The target is a deazaflavin-dependent oxidoreductase (nitroreductase family) from Actinomycetota.

Target sequence: MTNLILTVKGRRSGRWLRTGLFFGEDDGRYILVASGSAVTHTHPDWYLNVVANPGVGVQILAERFRARARTAEGPERDRLWRKMTALAPVYRTYEARSRRQIPVVILERV

Starting nanobody, numbered sequentially along the chain: QVQLVESGGGSVQAGGSLRLSCAASGTTVSNYLMGWFRQAPGKEREGVAALNPVIGKAYYADSVKGRFTVSLDNAKNTVYLQMNSLKPEDTALYYCAATDLDAGFGLNPEFYKYWGQGTQVTVSA

Structure prediction before any mutation:
């Protein structure tokens, strides 16, 4: 399992911020799970920044590229959630402890 | 504001033991992936141990496996690193670090967001 480095513009500061995140792959796209803290009622800062500023930078190993982020909804979210929990079963534990629906984010290379 | 403060470092002879502590404030340690890292002079910071307190799983670098144990005390909001059978090669500045659960599991320092100031461990031959 590899992590990617997400670069996203801060929604308050306007500065470009780097965050390391576990990811999955689906049909040439990269899938993130905004699990944050499993016991908090709030989304992680990187997710809130992505919602505000969906044009992001991505680095996987030595490869760097631009991507556009969006939150998966409905049947697409449900399918990707199942894929991500199969990949990392810990997400079921995070879901059980969370008081919010954990967002699933799709990164499409642009 | 998350703050991490390490303590328990010192000098010890090879074969000895030390227990490092990482006291947290501004958050609850059981909400994060907690890691221990070390840096010897002239070397890159390297991962030593990590703990996912949600599932109770610990990860160790091969060089310390079987000798070091990471643990958590929720009541004291403190993470420990028990270091046994210490070798001169373990001499380093040891850091406690924390990151969000969505970083996955790893000993890569680039994925950790919050860092302590470090505590020195010196192991003499």
């Amino acid at each position: 399992m590899t992590n990617l480095i997400l670069t996203v513009k801060g929604r308050r500061s306007g500065r470009w911020l780097r965050t390391g995140l576990f990811f999955g792959e689906d049909d040439g796209r990269y899938i993130l799970v905004a699990s944050g803290s499993a016991v908090t009622h709030t989304h992680p800062d990187w997710y809130l920044n992505v919602v505000a500023n969906p044009g992001v930078g991505v680095q996987i190993l030595a490869e760097r590229f631009r991507a556009r982020a969006r939150t998966a909804e409905g049947p697409e979210r449900d399918r990707l959630w199942r894929k991500m929990t199969a990949l990392a079963p810990v997400y079921r534990t995070y879901e059980a402890r969370s008081r919010r629906q954990i967002p699933v984010v799709i990164l499409e290379r642009v | 504001q998350v703050q991490l403060v390490e303590s328990g470092g010192g000098s010890v002879q090879a074969g000895g033991s030390l227990r490092l502590s990482c006291a947290a404030s501004g958050t609850t340690v059981s909400n994060y992936l907690m890691g221990w890292f070390r840096q010897a002079p002239g070397k890159e910071r390297e991962g030593v141990a990590a703990l996912n307190p949600v599932i109770g799983k610990a990860y160790y670098a091969d060089s310390v496996k079987g000798r070091f144990t990471v643990s958590l005390d929720n009541a004291k909001n403190t993470v420990y690193l028990q270091m046994n059978s210490l070798k001169p090669e373990d001499t380093a500045l040891y850091y406690c670090a924390a990151t969000d659960l969505d970083a996955g599991f790893g000993l890569n320092p680039e994925f950790y967001k919050y860092w302590g100031q470090g505590t020195q461990v010196t192991v003499s031959a």

All structures and binding outcomes here come from computed predictions, not from measurements.

## Round 1: Asn31Met/Ala103Ser

The starting nanobody is the first reference. Its Asn31, in CDR1, rests against target Val39, and the backbone of Ala103, in CDR3, hydrogen-bonds to target Asn3. The Asn31Met/Ala103Ser pair is predicted to destabilize binding. The variant has no reliable pose, and neither substitution can be blamed individually.

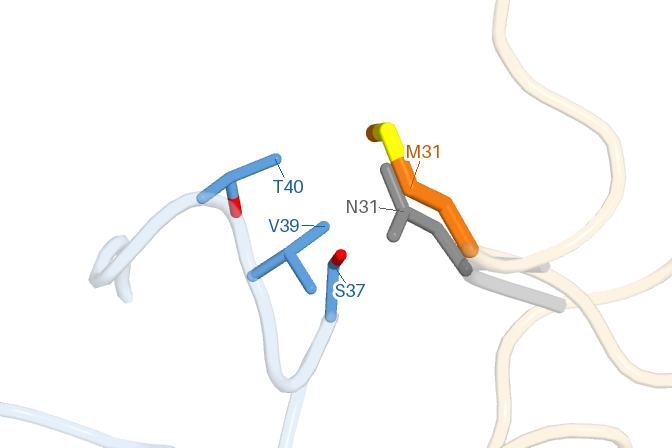
Asn31Met near target Ser37, Val39 and Thr40, with the old side chain gray, the new one orange and target residues blue. The close-ups each come from a single predicted structure, whose polar contacts are dashed; the text follows the consensus of the predictions, so the two can differ.

## Round 2: Asp102Tyr/Phe111Tyr

In CDR3, Asp102 hydrogen-bonds to target Phe22, Ser35, Gly36 and Trp46, while Phe111 lies against target Asn3 and Gly20. Next to the reference, the double tyrosine variant is predicted to bind far worse. Its position is uncertain, but replacing a compact carboxylate with an aromatic ring plausibly disrupts the polar network.

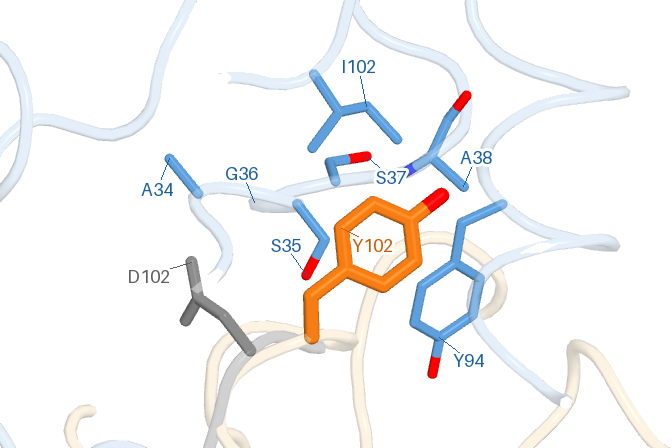
Asp102Tyr laid onto the earlier pose, near target Ala34, Ser35, Gly36 and Tyr94.

## Round 3: Leu101Asn

Leu101 of CDR3 touches target Ser37 and Tyr94 and shares a backbone hydrogen bond with target Gly36. For Leu101Asn, the prediction is worse binding. No dependable pose emerges; a polar amide may be a poor substitute for leucine against the tyrosine ring.

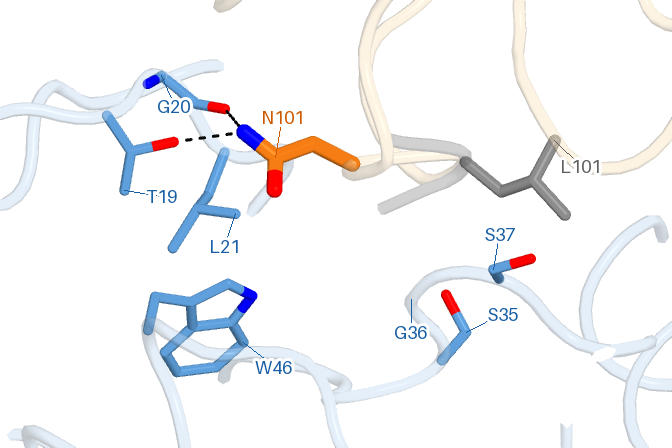
Leu101Asn near target Ser35, Gly36, Ser37 and Trp46.

## Round 4: Gly104Ala

Gly104 of CDR3 only grazes target Asn3 and Phe22. With Gly104Ala, the binder's predicted hold is much stronger, and this variant becomes the reference. Ala104 nestles against target Asn3, Leu21 and Phe22 and forms a backbone hydrogen bond with target Gly20. Binder Asp100 also gains a hydrogen bond to target Ser37. The methyl group probably fills a small space while restricting the flexibility that glycine gives a loop.

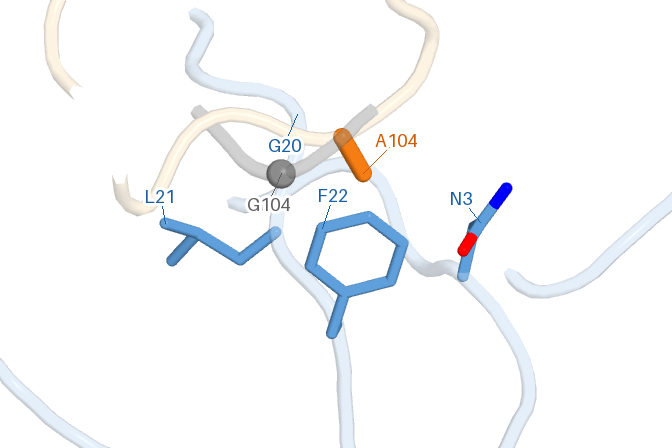
Gly104Ala, with the old binder laid onto the new pose, beside target Asn3, Gly20, Leu21 and Phe22.

## Round 5: Glu110Asp

Glu110 of CDR3 forms a salt bridge with target Arg18. The binder carrying Glu110Asp falls far short of the reference in predicted binding, and cannot be placed with confidence. Aspartate keeps the charge but is one methylene shorter, which may matter in this particular arrangement of the loop.

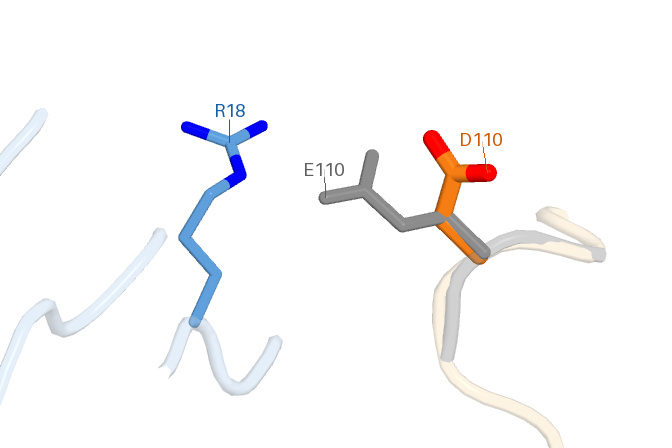
Glu110Asp laid onto the earlier pose, beside target Arg18.

## Round 6: Lys113Ala

Lys113, near the end of CDR3, brushes target Asp45. Lys113Ala is computed to be strongly destabilizing for binding. Ala113 finds no lasting contact, the binder shifts, and its Asp100 loses touch with target Gly36 and Ser37. In this background, shortening the side chain seems to unsettle the pose without offering anything in return.

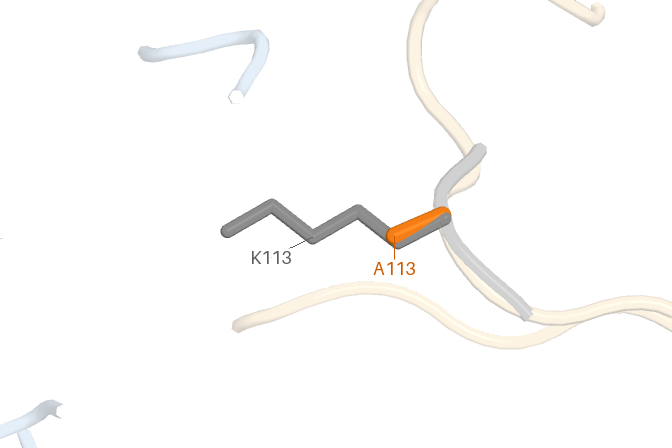
Lys113Ala, with the old binder laid onto the new pose and no target residue close enough to draw.

## Round 7: Leu33Ile/Glu110Asp

Leu33 of CDR1 has no consistent target contact, whereas Glu110 pairs with target Arg18. Compared with the reference, Leu33Ile/Glu110Asp is expected to bind far worse. The pose is again unresolved, so isoleucine evidently does not rescue Asp110.

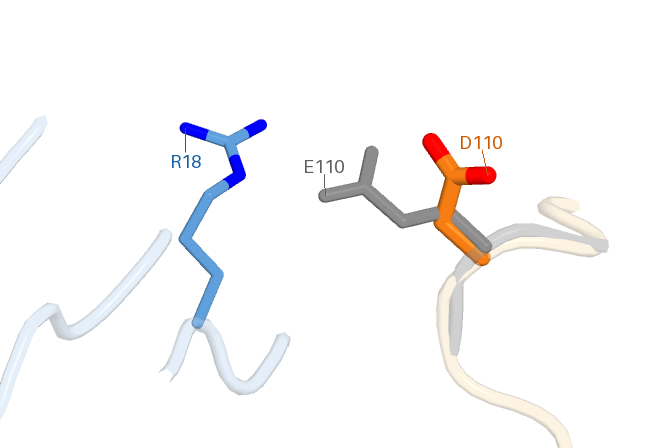
Glu110Asp from this pair, laid onto the earlier pose beside target Arg18.

## Round 8: Thr99Val/Lys113Ala

Thr99 of CDR3 makes no regular contact with the target, and Lys113 lightly touches target Asp45. Thr99Val/Lys113Ala gives better predicted binding, and both substitutions join Ala104 in the reference. The binder shifts so that Ala113 rests on target Thr19, with Val99 skimming target Thr19 and Gly20. Binder Asn31 trades target Val39 for a hydrogen bond to Ser37.

The only difference from round 6 is valine, which replaces threonine's hydroxyl with a methyl group. Val99 and Ala113 may together present a nonpolar surface that suits this target strand.

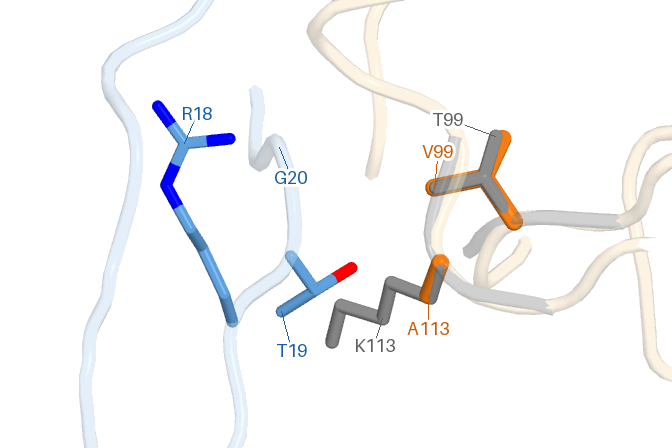
Thr99Val/Lys113Ala, with the old binder laid onto the new pose, near target Arg18, Thr19 and Gly20.

## Round 9: Asp102Tyr

Asp102 now hydrogen-bonds to target Phe22, Ser35 and Trp46 and lies against target Ala34. With Asp102Tyr, the modelled hold is much weaker, and no trustworthy pose remains. Tyrosine at 102 is therefore enough to cause a large predicted loss, probably because its ring cannot reproduce the carboxylate's hydrogen bonds in this confined site.

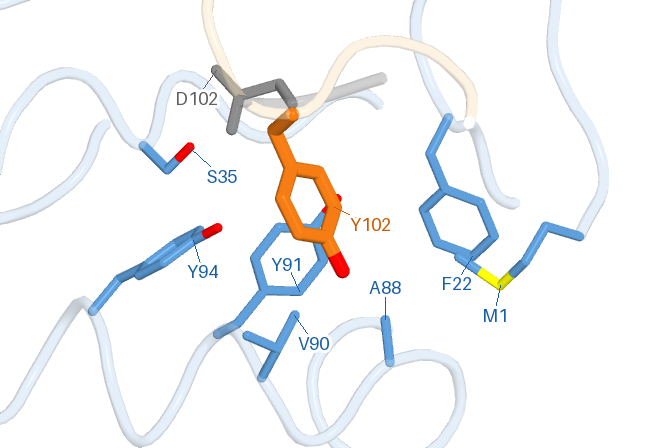
Asp102Tyr near target Phe22, Ser35, Val90, Tyr91 and Tyr94.

## Round 10: Ile55Lys

Ile55 of CDR2 leans on target Val90 and Thr93. The binder carrying Ile55Lys underperforms the reference in predicted binding. Lys55 only grazes target Tyr94, and binder Asn52 and Val54 lose their contacts with that residue. In CDR1, Asn31 and Tyr32 gain hydrogen bonds to target Thr40 and Asp45, respectively. Here those gains apparently do not repay the loss of CDR2 packing.

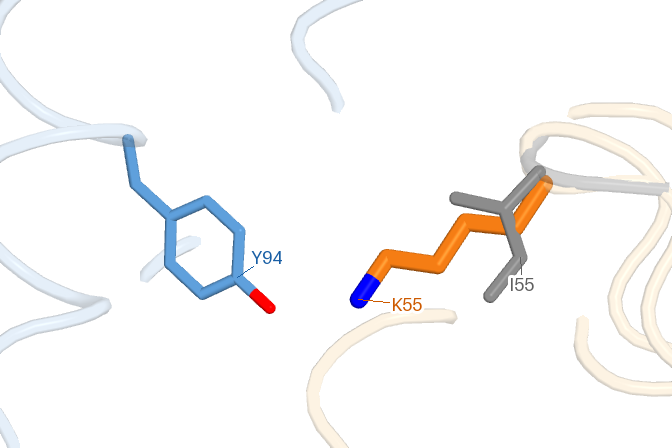
Ile55Lys, with the old binder laid onto the new pose, beside target Tyr94.

## Round 11: Leu101Met/Ala103Tyr

Leu101 contacts target Tyr94, while Ala103 sits at the edge of contact with target Asn3 and Gly20 to Phe22. Leu101Met/Ala103Tyr is predicted to destabilize binding greatly. The complex is poorly defined. Tyrosine may crowd the tip of the loop, although methionine could also contribute.

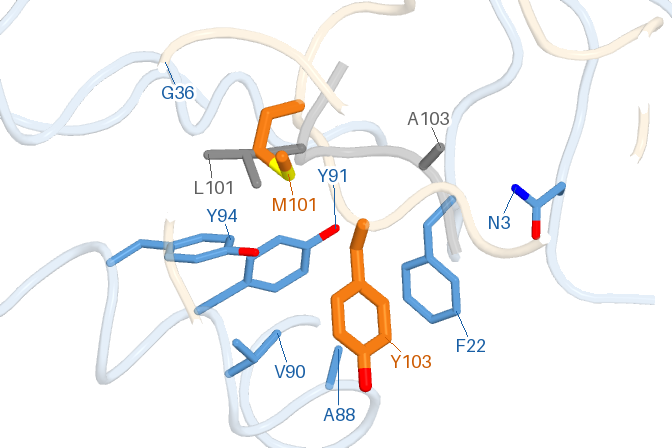
Leu101Met/Ala103Tyr near target Asn3, Phe22, Val90 and Tyr94.

## Round 12: Ala103Pro/Glu110Asp

Ala103 lies close to target Gly20 to Phe22, and Glu110 touches target Ile5 while pairing with Arg18. Beside the reference, Ala103Pro/Glu110Asp binds far worse in the prediction, with no convincing pose. Proline constrains the backbone and removes its amide hydrogen, but its effect cannot be separated from that of Asp110.

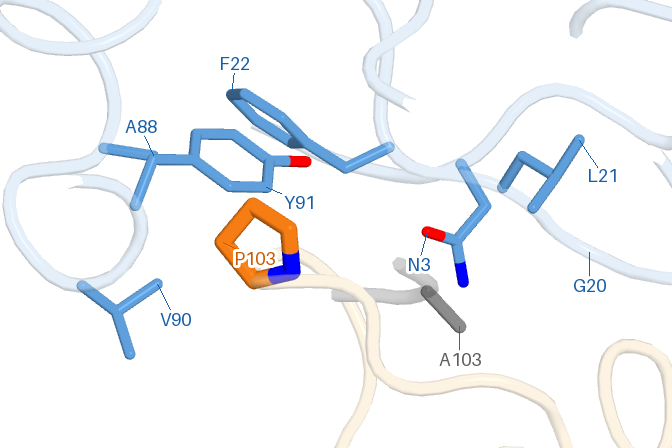
Ala103Pro laid onto the earlier pose, near target Asn3, Gly20, Leu21 and Phe22.

## Round 13: Ala104Gly/Ala113Lys

Ala104 contacts target Phe22 and hydrogen-bonds through its backbone to target Asn3; Ala113 rests on target Thr19. Restoring the starting residues with Ala104Gly/Ala113Lys is expected to make binding much worse. Gly104 scarcely reaches target Phe22, and Lys113 keeps no stable contact. Binder Asp100 loses target Trp46, and Phe111 loses its backbone bond to target Gly20. Val99 thus seems insufficient without at least one of the alanines.

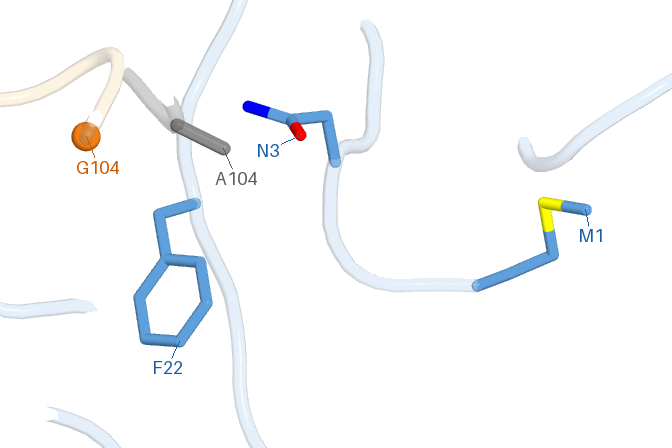
Ala104Gly near target Met1, Asn3 and Phe22.

## Round 14: Ala58Thr

Ala58 of CDR2 has no persistent contact with the target. With Ala58Thr, the predicted hold is essentially unchanged. Thr58 also stays clear of the target, which probably explains the indifference, and the reference keeps alanine.

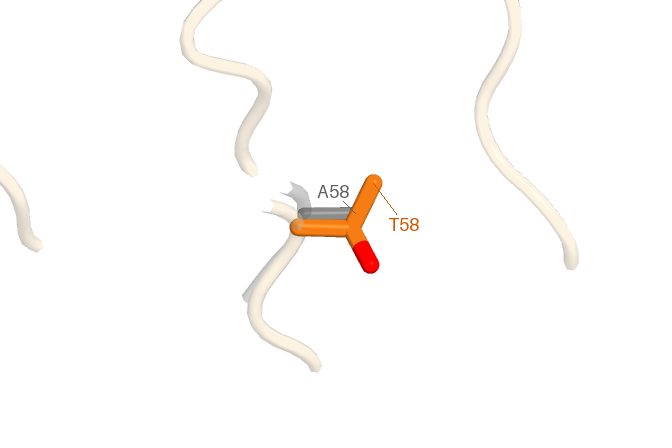
Ala58Thr, with no target residue close enough to draw.

## Round 15: Asp100Trp/Ala103Ser

Asp100 of CDR3 lies against target Trp46 and hydrogen-bonds to it, while Ala103 lightly touches target Asn3 and Gly20 to Phe22. The binder carrying Asp100Trp/Ala103Ser trails the reference by a wide margin in computed binding. Its placement is unreliable. Exchanging a small hydrogen-bond acceptor for a bulky indole is a plausible cause, though serine may share responsibility.

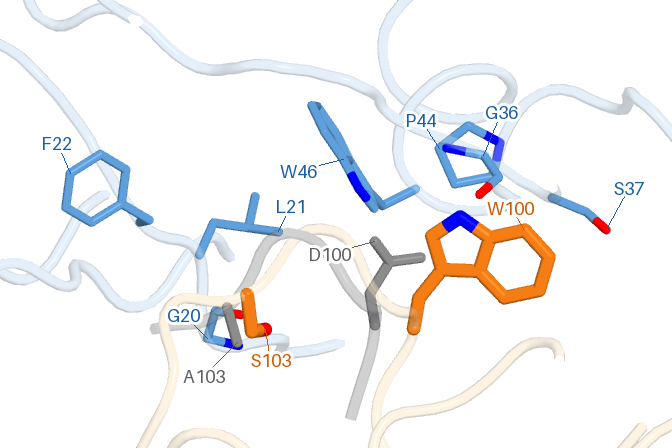
Asp100Trp/Ala103Ser near target Gly20, Phe22, Pro44 and Trp46.

## Round 16: Phe111Glu/Ala113Val

Phe111 covers target Asn3, Ile5 and Gly20 and shares a backbone hydrogen bond with that glycine; Ala113 touches target Thr19. Phe111Glu/Ala113Val is predicted to be highly destabilizing for binding. Val113 retains the Thr19 contact, but Glu111 only brushes target Met1 and Asn3. Suspicion falls mainly on glutamate, since a charged side chain is ill suited to the surface that the phenyl ring covered.

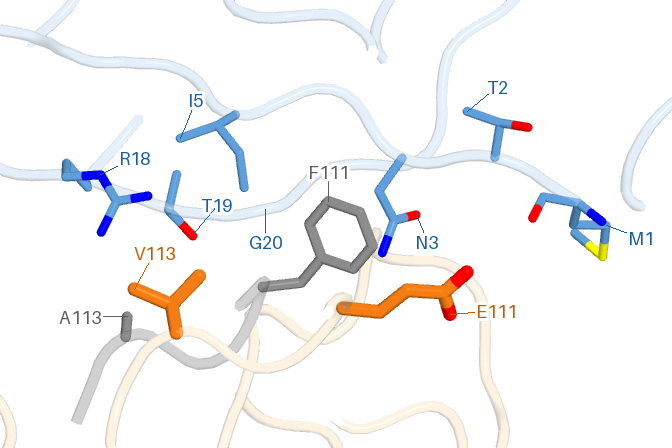
Phe111Glu/Ala113Val near target Asn3, Ile5, Thr19 and Gly20.

## Round 17: Ala103Leu/Phe111Leu

Both Ala103 and Phe111 border target Asn3 and Gly20, with Phe111 also reaching target Ile5. Relative to the reference, Ala103Leu/Phe111Leu is expected to bind far worse. No clear pose is found. Hydrophobicity alone appears insufficient: leucine may be too large at 103, too unlike a flat ring at 111, or both.

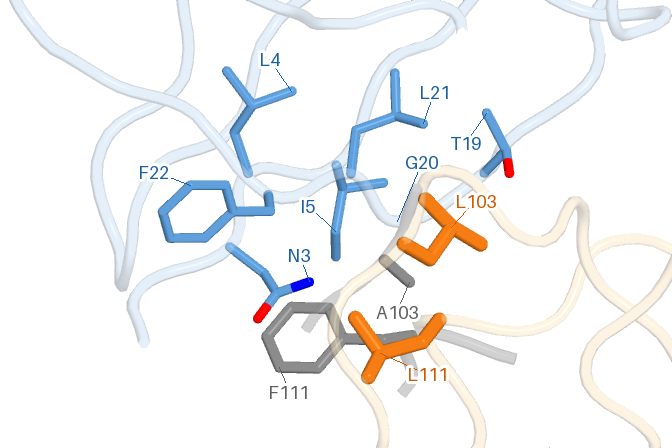
Ala103Leu/Phe111Leu near target Asn3, Ile5, Gly20 and Phe22.

## Round 18: Ile55Lys/Glu110Asp

Ile55 rests on target Val90 and Thr93, and Glu110 engages target Ile5 and Arg18. Ile55Lys/Glu110Asp is predicted to improve binding, and both substitutions enter the reference. The binder shifts, with Asp110 keeping the Ile5 contact and the Arg18 salt bridge. As in round 10, CDR2 largely releases target Tyr94 and CDR1 bonds to target Thr40 and Asp45. Binder Val99 now also settles onto target Thr19.

Each substitution lowered predicted binding alone, although Glu110Asp was tested singly in an earlier background. Perhaps loosening CDR2 permits a pose in which the shorter aspartate fits well.

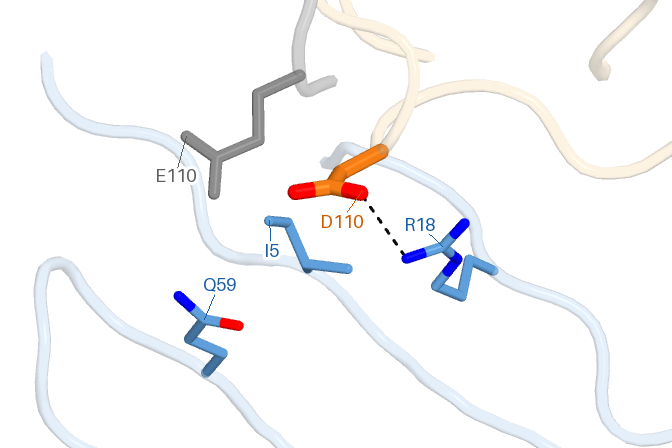
Glu110Asp near target Ile5, Arg18 and Gln59.

## Round 19: Leu33Ile/Ala104Gly

Leu33 still lacks a regular target contact, while Ala104 lies against target Gly20 and shares a backbone hydrogen bond with it. With Leu33Ile/Ala104Gly, the predicted hold is far weaker. Ile33 makes no lasting contact, Gly104 bonds to target Asn3 instead, and binder Val99 loses target Thr19. Round 4 points to glycine as the likely cause, though an indirect effect of isoleucine remains possible.

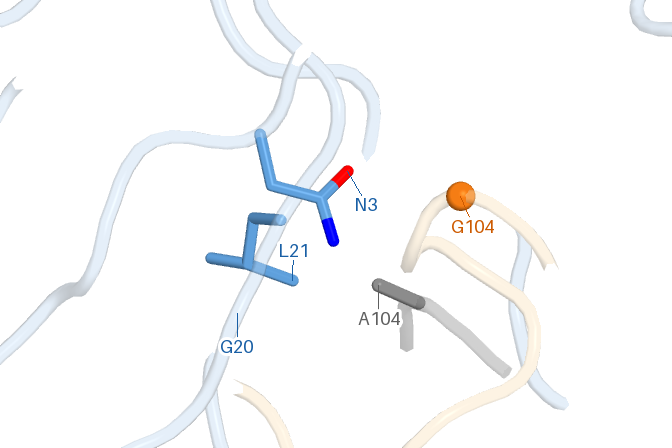
Ala104Gly near target Asn3, Gly20 and Leu21.

## What the predictions favor

The best design is that of round 18, carrying Ile55Lys/Thr99Val/Gly104Ala/Glu110Asp/Lys113Ala. It has a confidently modelled interface and is predicted to bind far better than the start.

Final sequence: QVQLVESGGGSVQAGGSLRLSCAASGTTVSNYLMGWFRQAPGKEREGVAALNPVKGKAYYADSVKGRFTVSLDNAKNTVYLQMNSLKPEDTALYYCAAVDLDAAFGLNPDFYAYWGQGTQVTVSA

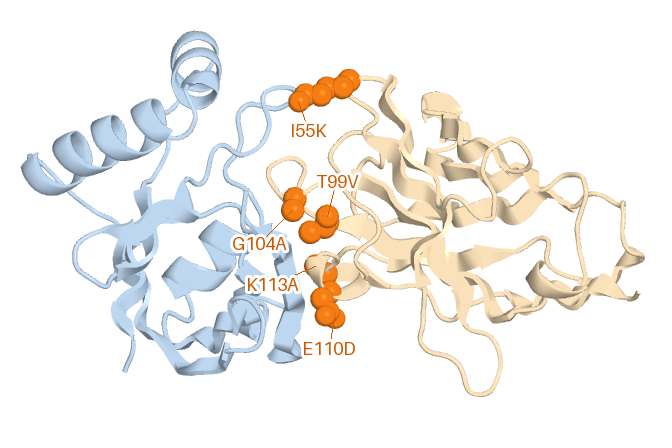
The final complex, with the target pale blue, the binder pale orange and side chains that differ from the start as orange spheres.

CDR3 carries most of the interface. Along the target strand from Leu17 to Gly20, the predictions favor small nonpolar residues at binder positions 99, 104 and 113, with phenylalanine at 111. The backbones of Ala104, Phe111 and Ala113 hydrogen-bond to this strand, and binder Tyr114 rests on target Leu17.

Around target Ser35, Gly36 and Trp46, they favor keeping the compact, hydrogen-bonding Asp100 and Asp102, even though Asp100 lies near the like charge of target Asp45. Binder Asn31 adds hydrogen bonds to target Ser37 and Thr40, and Tyr32 to target Asp45. Position 110 supplies an acidic partner for target Arg18, with aspartate favored only in the design that also has Lys55.

The predictions argue against tyrosine at 102, asparagine at 101 and glycine at 104. Replacing Asp100, Ala103 or Phe111 also looks unfavorable, though these were changed only in pairs. Finally, they favor keeping Val99 with Ala113 and Lys55 with Asp110, since a substitution that lowers predicted binding alone can improve it with a suitable partner.